The target is the toxin component of a toxin-antitoxin system, RelE family, from Clostridium; the binder is a nanobody.

Target sequence: MDIGYSDKKVQKICENKKEAIKKLGQDVALKMFQRLQWIAKAPNLDFFNTSYKFLRLHKLSGNYDGMYALDINKQYRLIFYPCNEEGEPDTESDFKSISIVTIQEVSKHYE
Starting binder sequence: DVQLVESGGGSVQAGGSLRLSCAASGKTDSISQMGWFRQAPGKEREGVAAGHRLLDVTYYADSVKGRFTVSLDNAENTVYLQMNSLKPEDTALYYCAASFMLLTLSRMGRAADYWGQGTQVTVSS

A model of the two together, with the target as the first chain:
């Protein structure tokens, strides 16, 4: 799948090892890169409802309405929105037709 | 500002091998992906191979799978293309490209941030 970024700060965290380790720590950074690698290799978003169910792909609400999360660990998640072939947000199509995602945020959440 | 300089092109008989190199210089810290494209006379430019500097992700055109290998040397900011079992249809001008993010070959062909000047590869029968 293609991976876009909502802004340059998010892009730098996701695409630069030193910046990722600085912002997230080594353990979270390496797990984040593994998720990005799995996204890159996956043919479409439905792959995460079938082969990678343990990452708990789920829809978000509120300030993140229209976005989805994948687990990095119990503290961190990867937040993104699915995109159509033009790279625009697409919350209506079947995940089998989604081959582009835009990373919005790598965020810590509290349990 | 990034400059890309290709080398290693030349003429070779069918079945032969060549190794292309592309060195990046300037502000290279933002480069995440480097790759190779080619254009034969009268044809559209096509993606050949690309690799990501950080992730274990590589892309290959179907026409080169099993014959070509892309690899990166992050310390030297260099991408390589090992071309084996060359065919006359591999004759083209080969371009290095660099991107700030992970892209498929098709999308990289439209959205790469930097391009080299190209190096000629000629395969004779």

Every structure and every binding effect described here is computed by a prediction model; none is measured in a laboratory. Residues are numbered sequentially along each chain, not by an antibody scheme.

## Step 1: Phe100, Met101 and Thr104

What do three mutations in the binder's CDR3 loop do together: arginine in place of Phe100, arginine in place of Met101 and isoleucine in place of Thr104? Phe100 hydrogen-bonds through its backbone to the target's Gln11, Met101 lies against Tyr5, and Thr104 bonds to Asp2 through both backbone and side chain.

Result: The trio is strongly favored by the calculation and becomes the incumbent. Both backbone bonds persist, Arg101 now rests on Gly4, and the binder's Ser30 and Ser32 gain hydrogen bonds to Gln11. Added positive charge may suit a target surface with acidic residues such as Glu15, but the three effects cannot be separated.

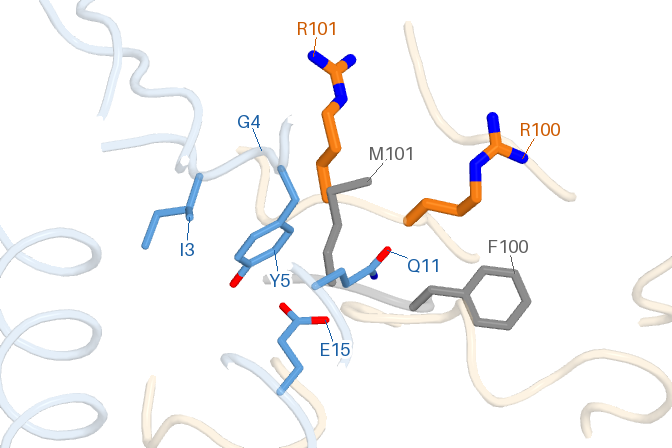
Arginine in place of Phe100 and of Met101, near the target's Gly4, Tyr5 and Gln11; old side chains are gray, new ones orange and target residues blue. Throughout, dashed lines are the polar contacts of just the one model drawn; a bond that most other predictions lack is treated as absent in the text.

## Step 2: Ile104

Can leucine in place of Ile104, a mutation of nearly equal size, serve as well in CDR3? Ile104 holds the target's Asp2 by a backbone hydrogen bond.

Result: Predicted binding is greatly reduced, and Ile104 stays. Leu104 keeps the backbone bond and even touches Met1 and Asp2, yet the binder's Ser32 loses Gln11 and His52 loses its contact with Glu15. The different branching of leucine perhaps shifts the loop; the local contacts alone do not explain the drop.

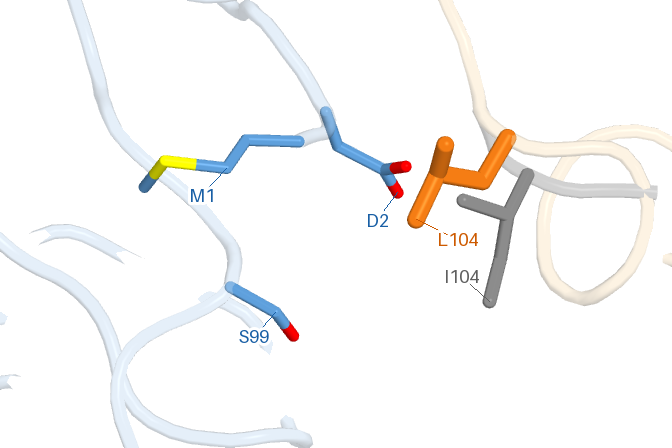
Leucine in place of Ile104, with the target's Met1, Asp2 and Ser99.

## Step 3: Leu103 and Ala111

What follows from two more CDR3 mutations, tyrosine in place of Leu103 and arginine in place of Ala111? Leu103 lies against the target's Asp2, while Ala111 has no lasting contact.

Result: The pair scores above the incumbent and replaces it, carrying both mutations forward. Tyr103 still meets Asp2, and the Arg111 side chain hydrogen-bonds to the backbone of Glu85. A long, polar arginine can probably reach where alanine cannot, though the model does not show how much each mutation contributes.

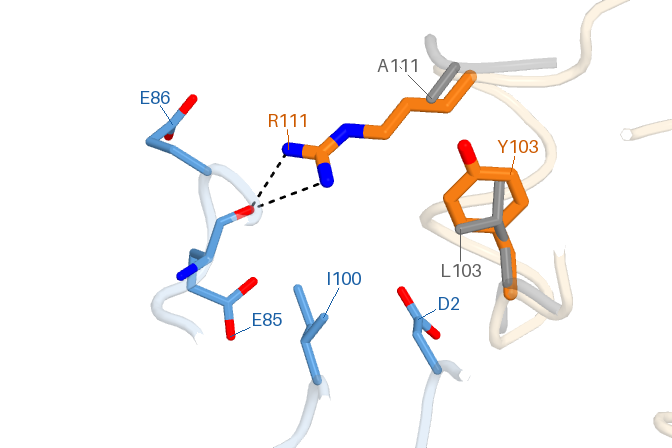
Tyrosine in place of Leu103 and arginine in place of Ala111, with the target's Asp2, Glu85, Glu86 and Ile100.

## Step 4: Val57

Does histidine in place of Val57, in the CDR2 loop, suit the target's helix? Val57 nestles against Gln37, Ala40 and Lys41.

Result: This mutation is heavily disfavored by the calculation, so valine remains. His57 touches Ala40 and Lys41 but no longer Gln37, and neighboring Asp56 loses its backbone bond to Lys41. A likely reason is that a larger, more polar ring fits this spot less well than a compact hydrophobic side chain.

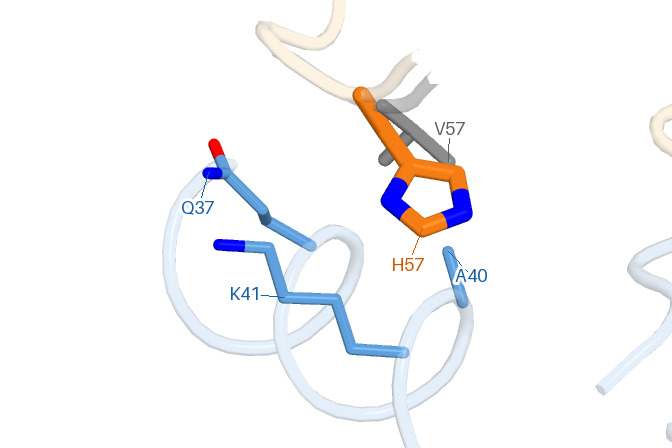
Histidine in place of Val57, with the target's Gln37, Ala40 and Lys41.

## Step 5: Arg101, Leu102 and Tyr103

How does CDR3 take three adjacent mutations: glutamate in place of Arg101, proline in place of Leu102 and aspartate in place of Tyr103? Arg101 rests on the target's Gly4; Leu102 pairs backbone to backbone with Ile3 and touches Ile3 and Ala40; Tyr103 lies against Asp2.

Result: The variant scores far below the incumbent, which stands. The model gives no dependable placement, so no new contacts can be read. An acidic residue at 103 would probably be repelled by Asp2, but the mutations are not tested apart.

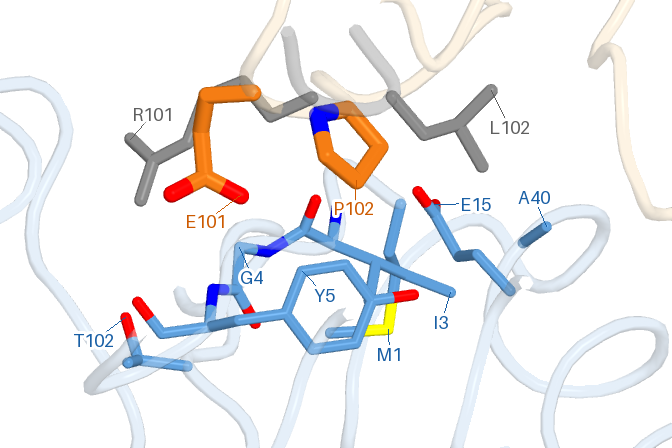
Glutamate in place of Arg101 and proline in place of Leu102, laid onto the earlier design's pose beside the target's Ile3, Gly4 and Ala40.

## Step 6: Arg100

Is the arginine side chain at CDR3 position 100 needed, or will leucine in place of Arg100 do? The only contact listed for Arg100 is its backbone hydrogen bond to the target's Gln11.

Result: Predicted binding is reduced, and Arg100 is kept. Leu100 makes the same backbone bond, so the contacts do not explain the loss. The missing positive charge may matter at longer range.

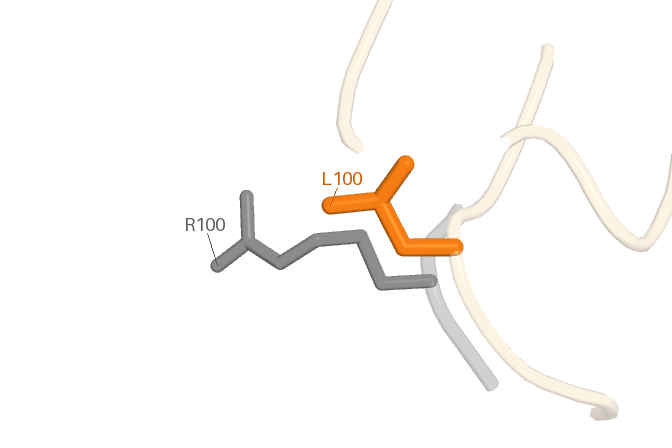
Leucine in place of Arg100, with no target residue close enough to be drawn.

## Step 7: Leu54, Leu102 and Tyr103

What if hydrophobic side chains are reshaped in two loops, with phenylalanine in place of Leu54 (CDR2), isoleucine in place of Leu102 and leucine in place of Tyr103 (both CDR3)? Leu54 meets the target's Glu15 and Phe33, Leu102 pairs with Ile3 and reaches Ala40, and Tyr103 lies on Asp2.

Result: The combination is disfavored by the calculation, and none of it is carried forward. Phe54 loses Phe33, Ile102 keeps its pairing but loses Ala40, and Leu103 still meets Asp2. Asp56 also loses its bond to Lys41. The thinner hydrophobic contact probably contributes, though no single mutation can be blamed.

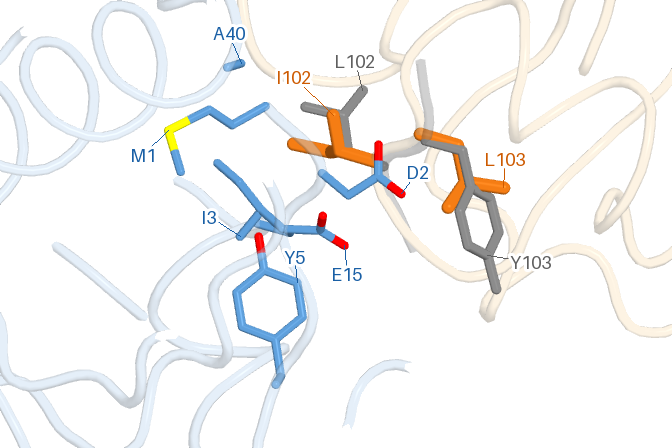
Isoleucine in place of Leu102 and leucine in place of Tyr103, with the target's Asp2, Ile3 and Ala40.

## Step 8: Ser30 and Ser32

Would larger, more basic side chains help in CDR1, with histidine in place of Ser30 and arginine in place of Ser32? Ser30 has only a marginal contact with the target's Gln11, whereas Ser32 hydrogen-bonds to Gln11 and Glu15.

Result: The pair scores below the incumbent, and both serines stay. Arg32 does form a salt bridge with Glu15, but the binder's His52 loses all contact with that residue, and His30 finds no stable partner. The bulky arginine may be crowding His52 away from Glu15, trading one interaction for another.

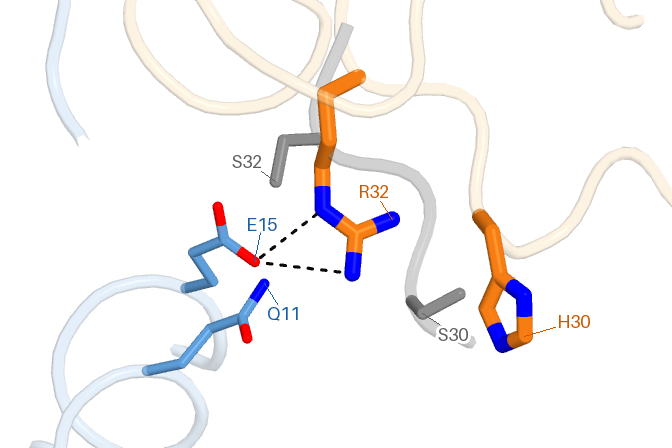
Histidine in place of Ser30 and arginine in place of Ser32, with the target's Gln11 and Glu15.

## Step 9: Leu102

Can methionine in place of Leu102 do the same job in CDR3? Leu102 pairs by backbone with the target's Ile3 and touches Ile3 and Ala40.

Result: Predicted binding is essentially unchanged, so the incumbent keeps its leucine. Met102 retains every one of these contacts. Both side chains are hydrophobic and similar in size, which probably makes them interchangeable here.

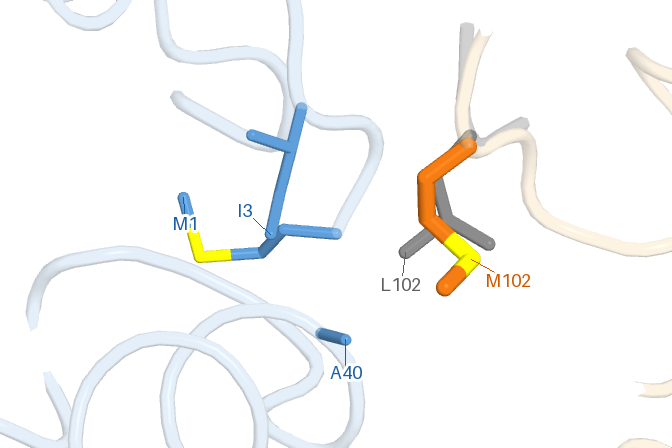
Methionine in place of Leu102, with the target's Met1, Ile3 and Ala40.

## Step 10: Val57 and Tyr103

What happens with tryptophan in place of Val57 in CDR2 and serine in place of Tyr103 in CDR3? Val57 sits against the target's Gln37, Ala40 and Lys41; Tyr103 lies on Asp2.

Result: Together they are strongly disfavored by the calculation, and neither is adopted. No reliable arrangement emerges from which to read contacts. Tryptophan is much larger than valine and may not fit against the helix, but the serine could share the blame.

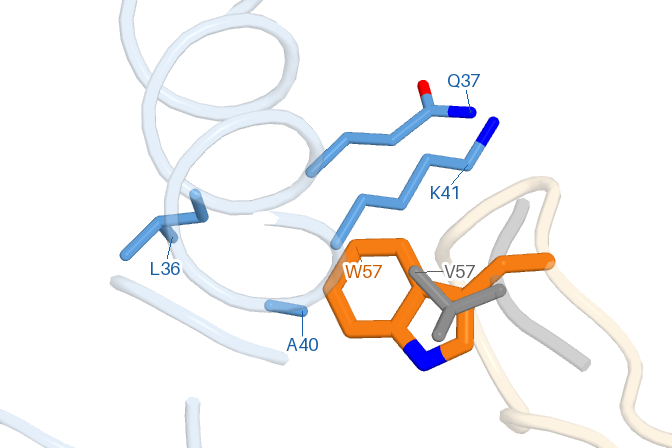
Tryptophan in place of Val57, with the target's Leu36, Gln37, Ala40 and Lys41.

## Step 11: Leu55

Does an aromatic ring suit CDR2 position 55, with phenylalanine in place of Leu55? The leucine touches the target's Phe33, Leu36 and Gln37.

Result: Predicted binding is improved, and Phe55 joins the incumbent. The new side chain stays against Leu36 and Gln37 but gives up Phe33, so the gain does not come from touching more residues. The larger aromatic surface perhaps covers hydrophobic Leu36 better.

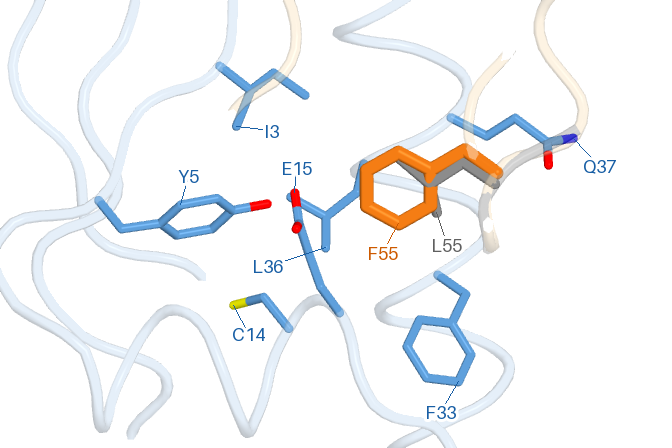
Phenylalanine in place of Leu55, with the target's Phe33, Leu36 and Gln37.

## Step 12: His52, Asp56 and Tyr59

How much change does CDR2 and its edge tolerate: arginine in place of His52, glutamine in place of Asp56 and valine in place of Tyr59? His52 hydrogen-bonds to the target's Glu15 and lies against it, Asp56 bonds by backbone to Gln37 and Lys41, and the Tyr59 side chain bonds to the backbone of Ala40.

Result: The triple variant scores far below the incumbent, which is unaltered. Its placement is too uncertain to yield contacts. Valine cannot form the side-chain hydrogen bond that Tyr59 makes, a plausible part of the loss, though the three are not separated.

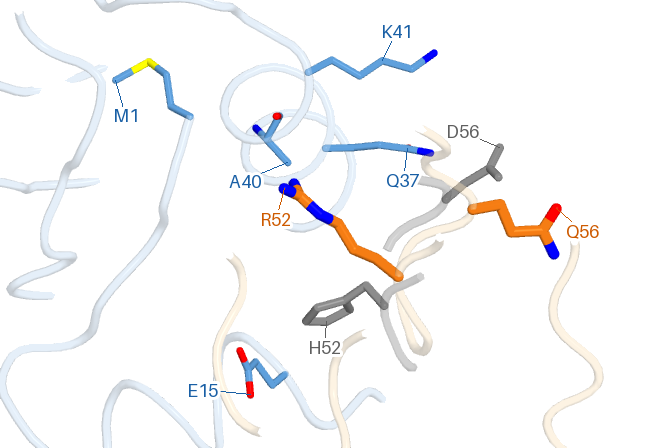
Arginine in place of His52 and glutamine in place of Asp56, with the target's Glu15, Gln37 and Lys41.

## Step 13: Leu102

Can position 102 in CDR3 accept a charge, with glutamate in place of Leu102? The leucine pairs with the target's Ile3 and lies against Ile3 and Ala40.

Result: Predicted binding is greatly reduced, and leucine remains. The model no longer settles on a trustworthy pose. With only one mutation made, the drop belongs to it: a negative charge is probably a poor match for the hydrophobic surroundings.

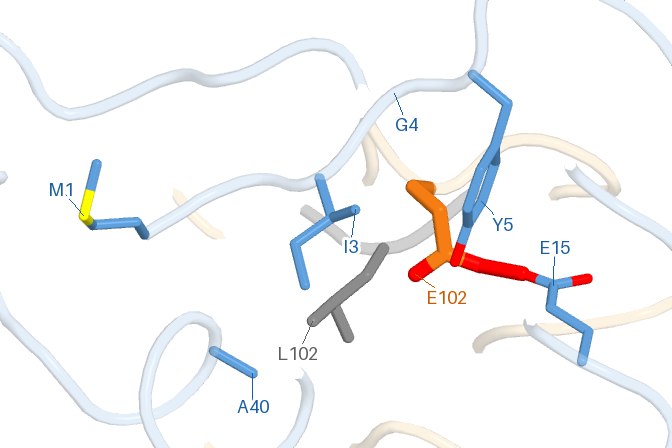
Glutamate in place of Leu102, with the target's Ile3, Gly4 and Ala40.

## Step 14: Arg101, Leu102 and Ile104

What do histidine in place of Arg101, tryptophan in place of Leu102 and glycine in place of Ile104 do to CDR3? Arg101 rests on the target's Gly4, Leu102 on Ile3 and Ala40, and Ile104 on Met1, with a backbone bond to Asp2.

Result: This set is very strongly disfavored by the calculation, and the incumbent is retained. Again no dependable contacts can be described. Glycine lacks the hydrophobic side chain that meets Met1, which may contribute, but the mutations cannot be ranked.

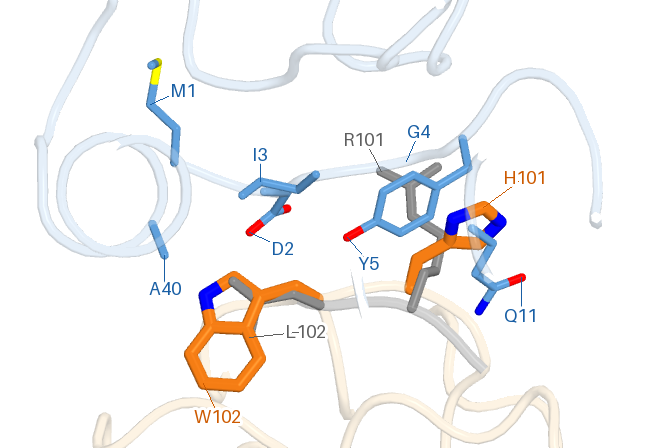
Histidine in place of Arg101 and tryptophan in place of Leu102, with the target's Ile3, Gly4 and Ala40.

## Step 15: Ser30, Leu54 and Arg101

Do mutations spread over three loops combine well: aspartate in place of Ser30 (CDR1), phenylalanine in place of Leu54 (CDR2) and methionine in place of Arg101 (CDR3)? Ser30 has no lasting contact, Leu54 meets the target's Glu15 and Phe33, and Arg101 rests on Gly4.

Result: The trio scores below the incumbent and is dropped. Asp30 gains a salt bridge with Lys8, Phe54 keeps both partners, and Met101 touches Ile3 and Gly4. Elsewhere, Tyr59 loses its bond to Ala40, Val57 loses Lys41 and Ile104 loses Met1. These losses may outweigh the new charge pair.

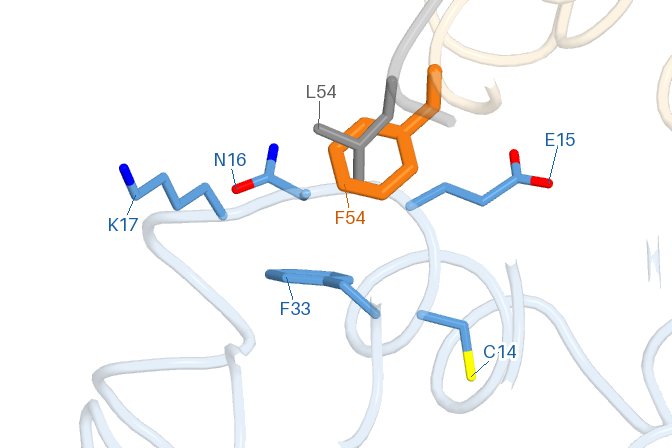
Phenylalanine in place of Leu54, with the target's Glu15, Asn16, Lys17 and Phe33.

## Step 16: Asp56

Since Asp56 in CDR2 works through its backbone, does its side chain matter, or can proline stand in place of Asp56? The aspartate's backbone hydrogen-bonds to the target's Gln37 and Lys41.

Result: Predicted binding falls sharply, and Asp56 stays. Pro56 only rests against Gln37; both backbone bonds vanish, and His52 loses part of its contact with Glu15. Proline's ring restricts the backbone, which probably prevents those bonds.

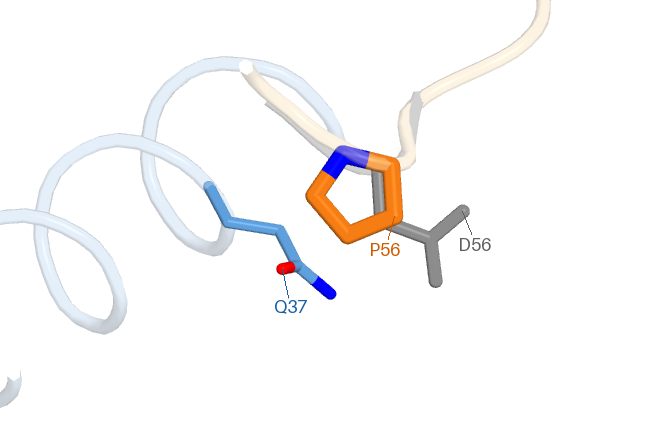
Proline in place of Asp56, with the target's Gln37.

## The overall best

The best design is the incumbent from Step 11. It carries Phe55, Arg100, Arg101, Tyr103, Ile104 and Arg111, and its predicted binding is far better than the starting design's.

Best binder sequence: DVQLVESGGGSVQAGGSLRLSCAASGKTDSISQMGWFRQAPGKEREGVAAGHRLFDVTYYADSVKGRFTVSLDNAENTVYLQMNSLKPEDTALYYCAASRRLYILSRMGRRADYWGQGTQVTVSS

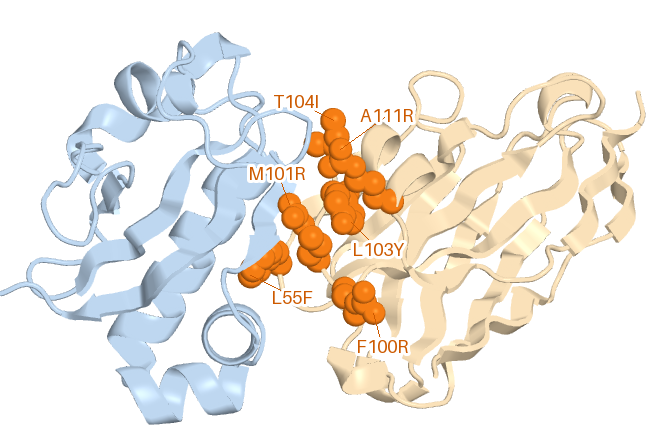
The whole complex, with the target pale blue, the binder pale orange and the side chains that differ from the start shown as orange spheres.

## What this target wants from a binder

In CDR3, the predictions favor a medium-sized hydrophobic side chain at 102, against the target's Ile3 and Ala40: leucine and methionine are equivalent, while glutamate is badly disfavored. Isoleucine suits 104 better than leucine. Arginine is preferred to leucine at 100, though contacts do not show why. Arg101, Tyr103 and Arg111 belong to the best design, but their separate contributions remain untested. Arg107, never mutated, forms predicted salt bridges with Asp2 and Glu85 and is worth keeping.

In CDR2, phenylalanine is favored at 55, beside Leu36 and Gln37, and compact valine at 57. Position 56 needs a backbone free to bond with Gln37 and Lys41, so proline is to be avoided. Leu54, His52 and Tyr59 are best left alone, as is Ser32 in CDR1; their replacements fare worse, but only in combinations. Above all, the predictions warn against acidic side chains in the hydrophobic spot at 102, and against judging a mutation by a single new contact: the salt bridges gained at 30 and 32 both come in variants that lose contacts elsewhere.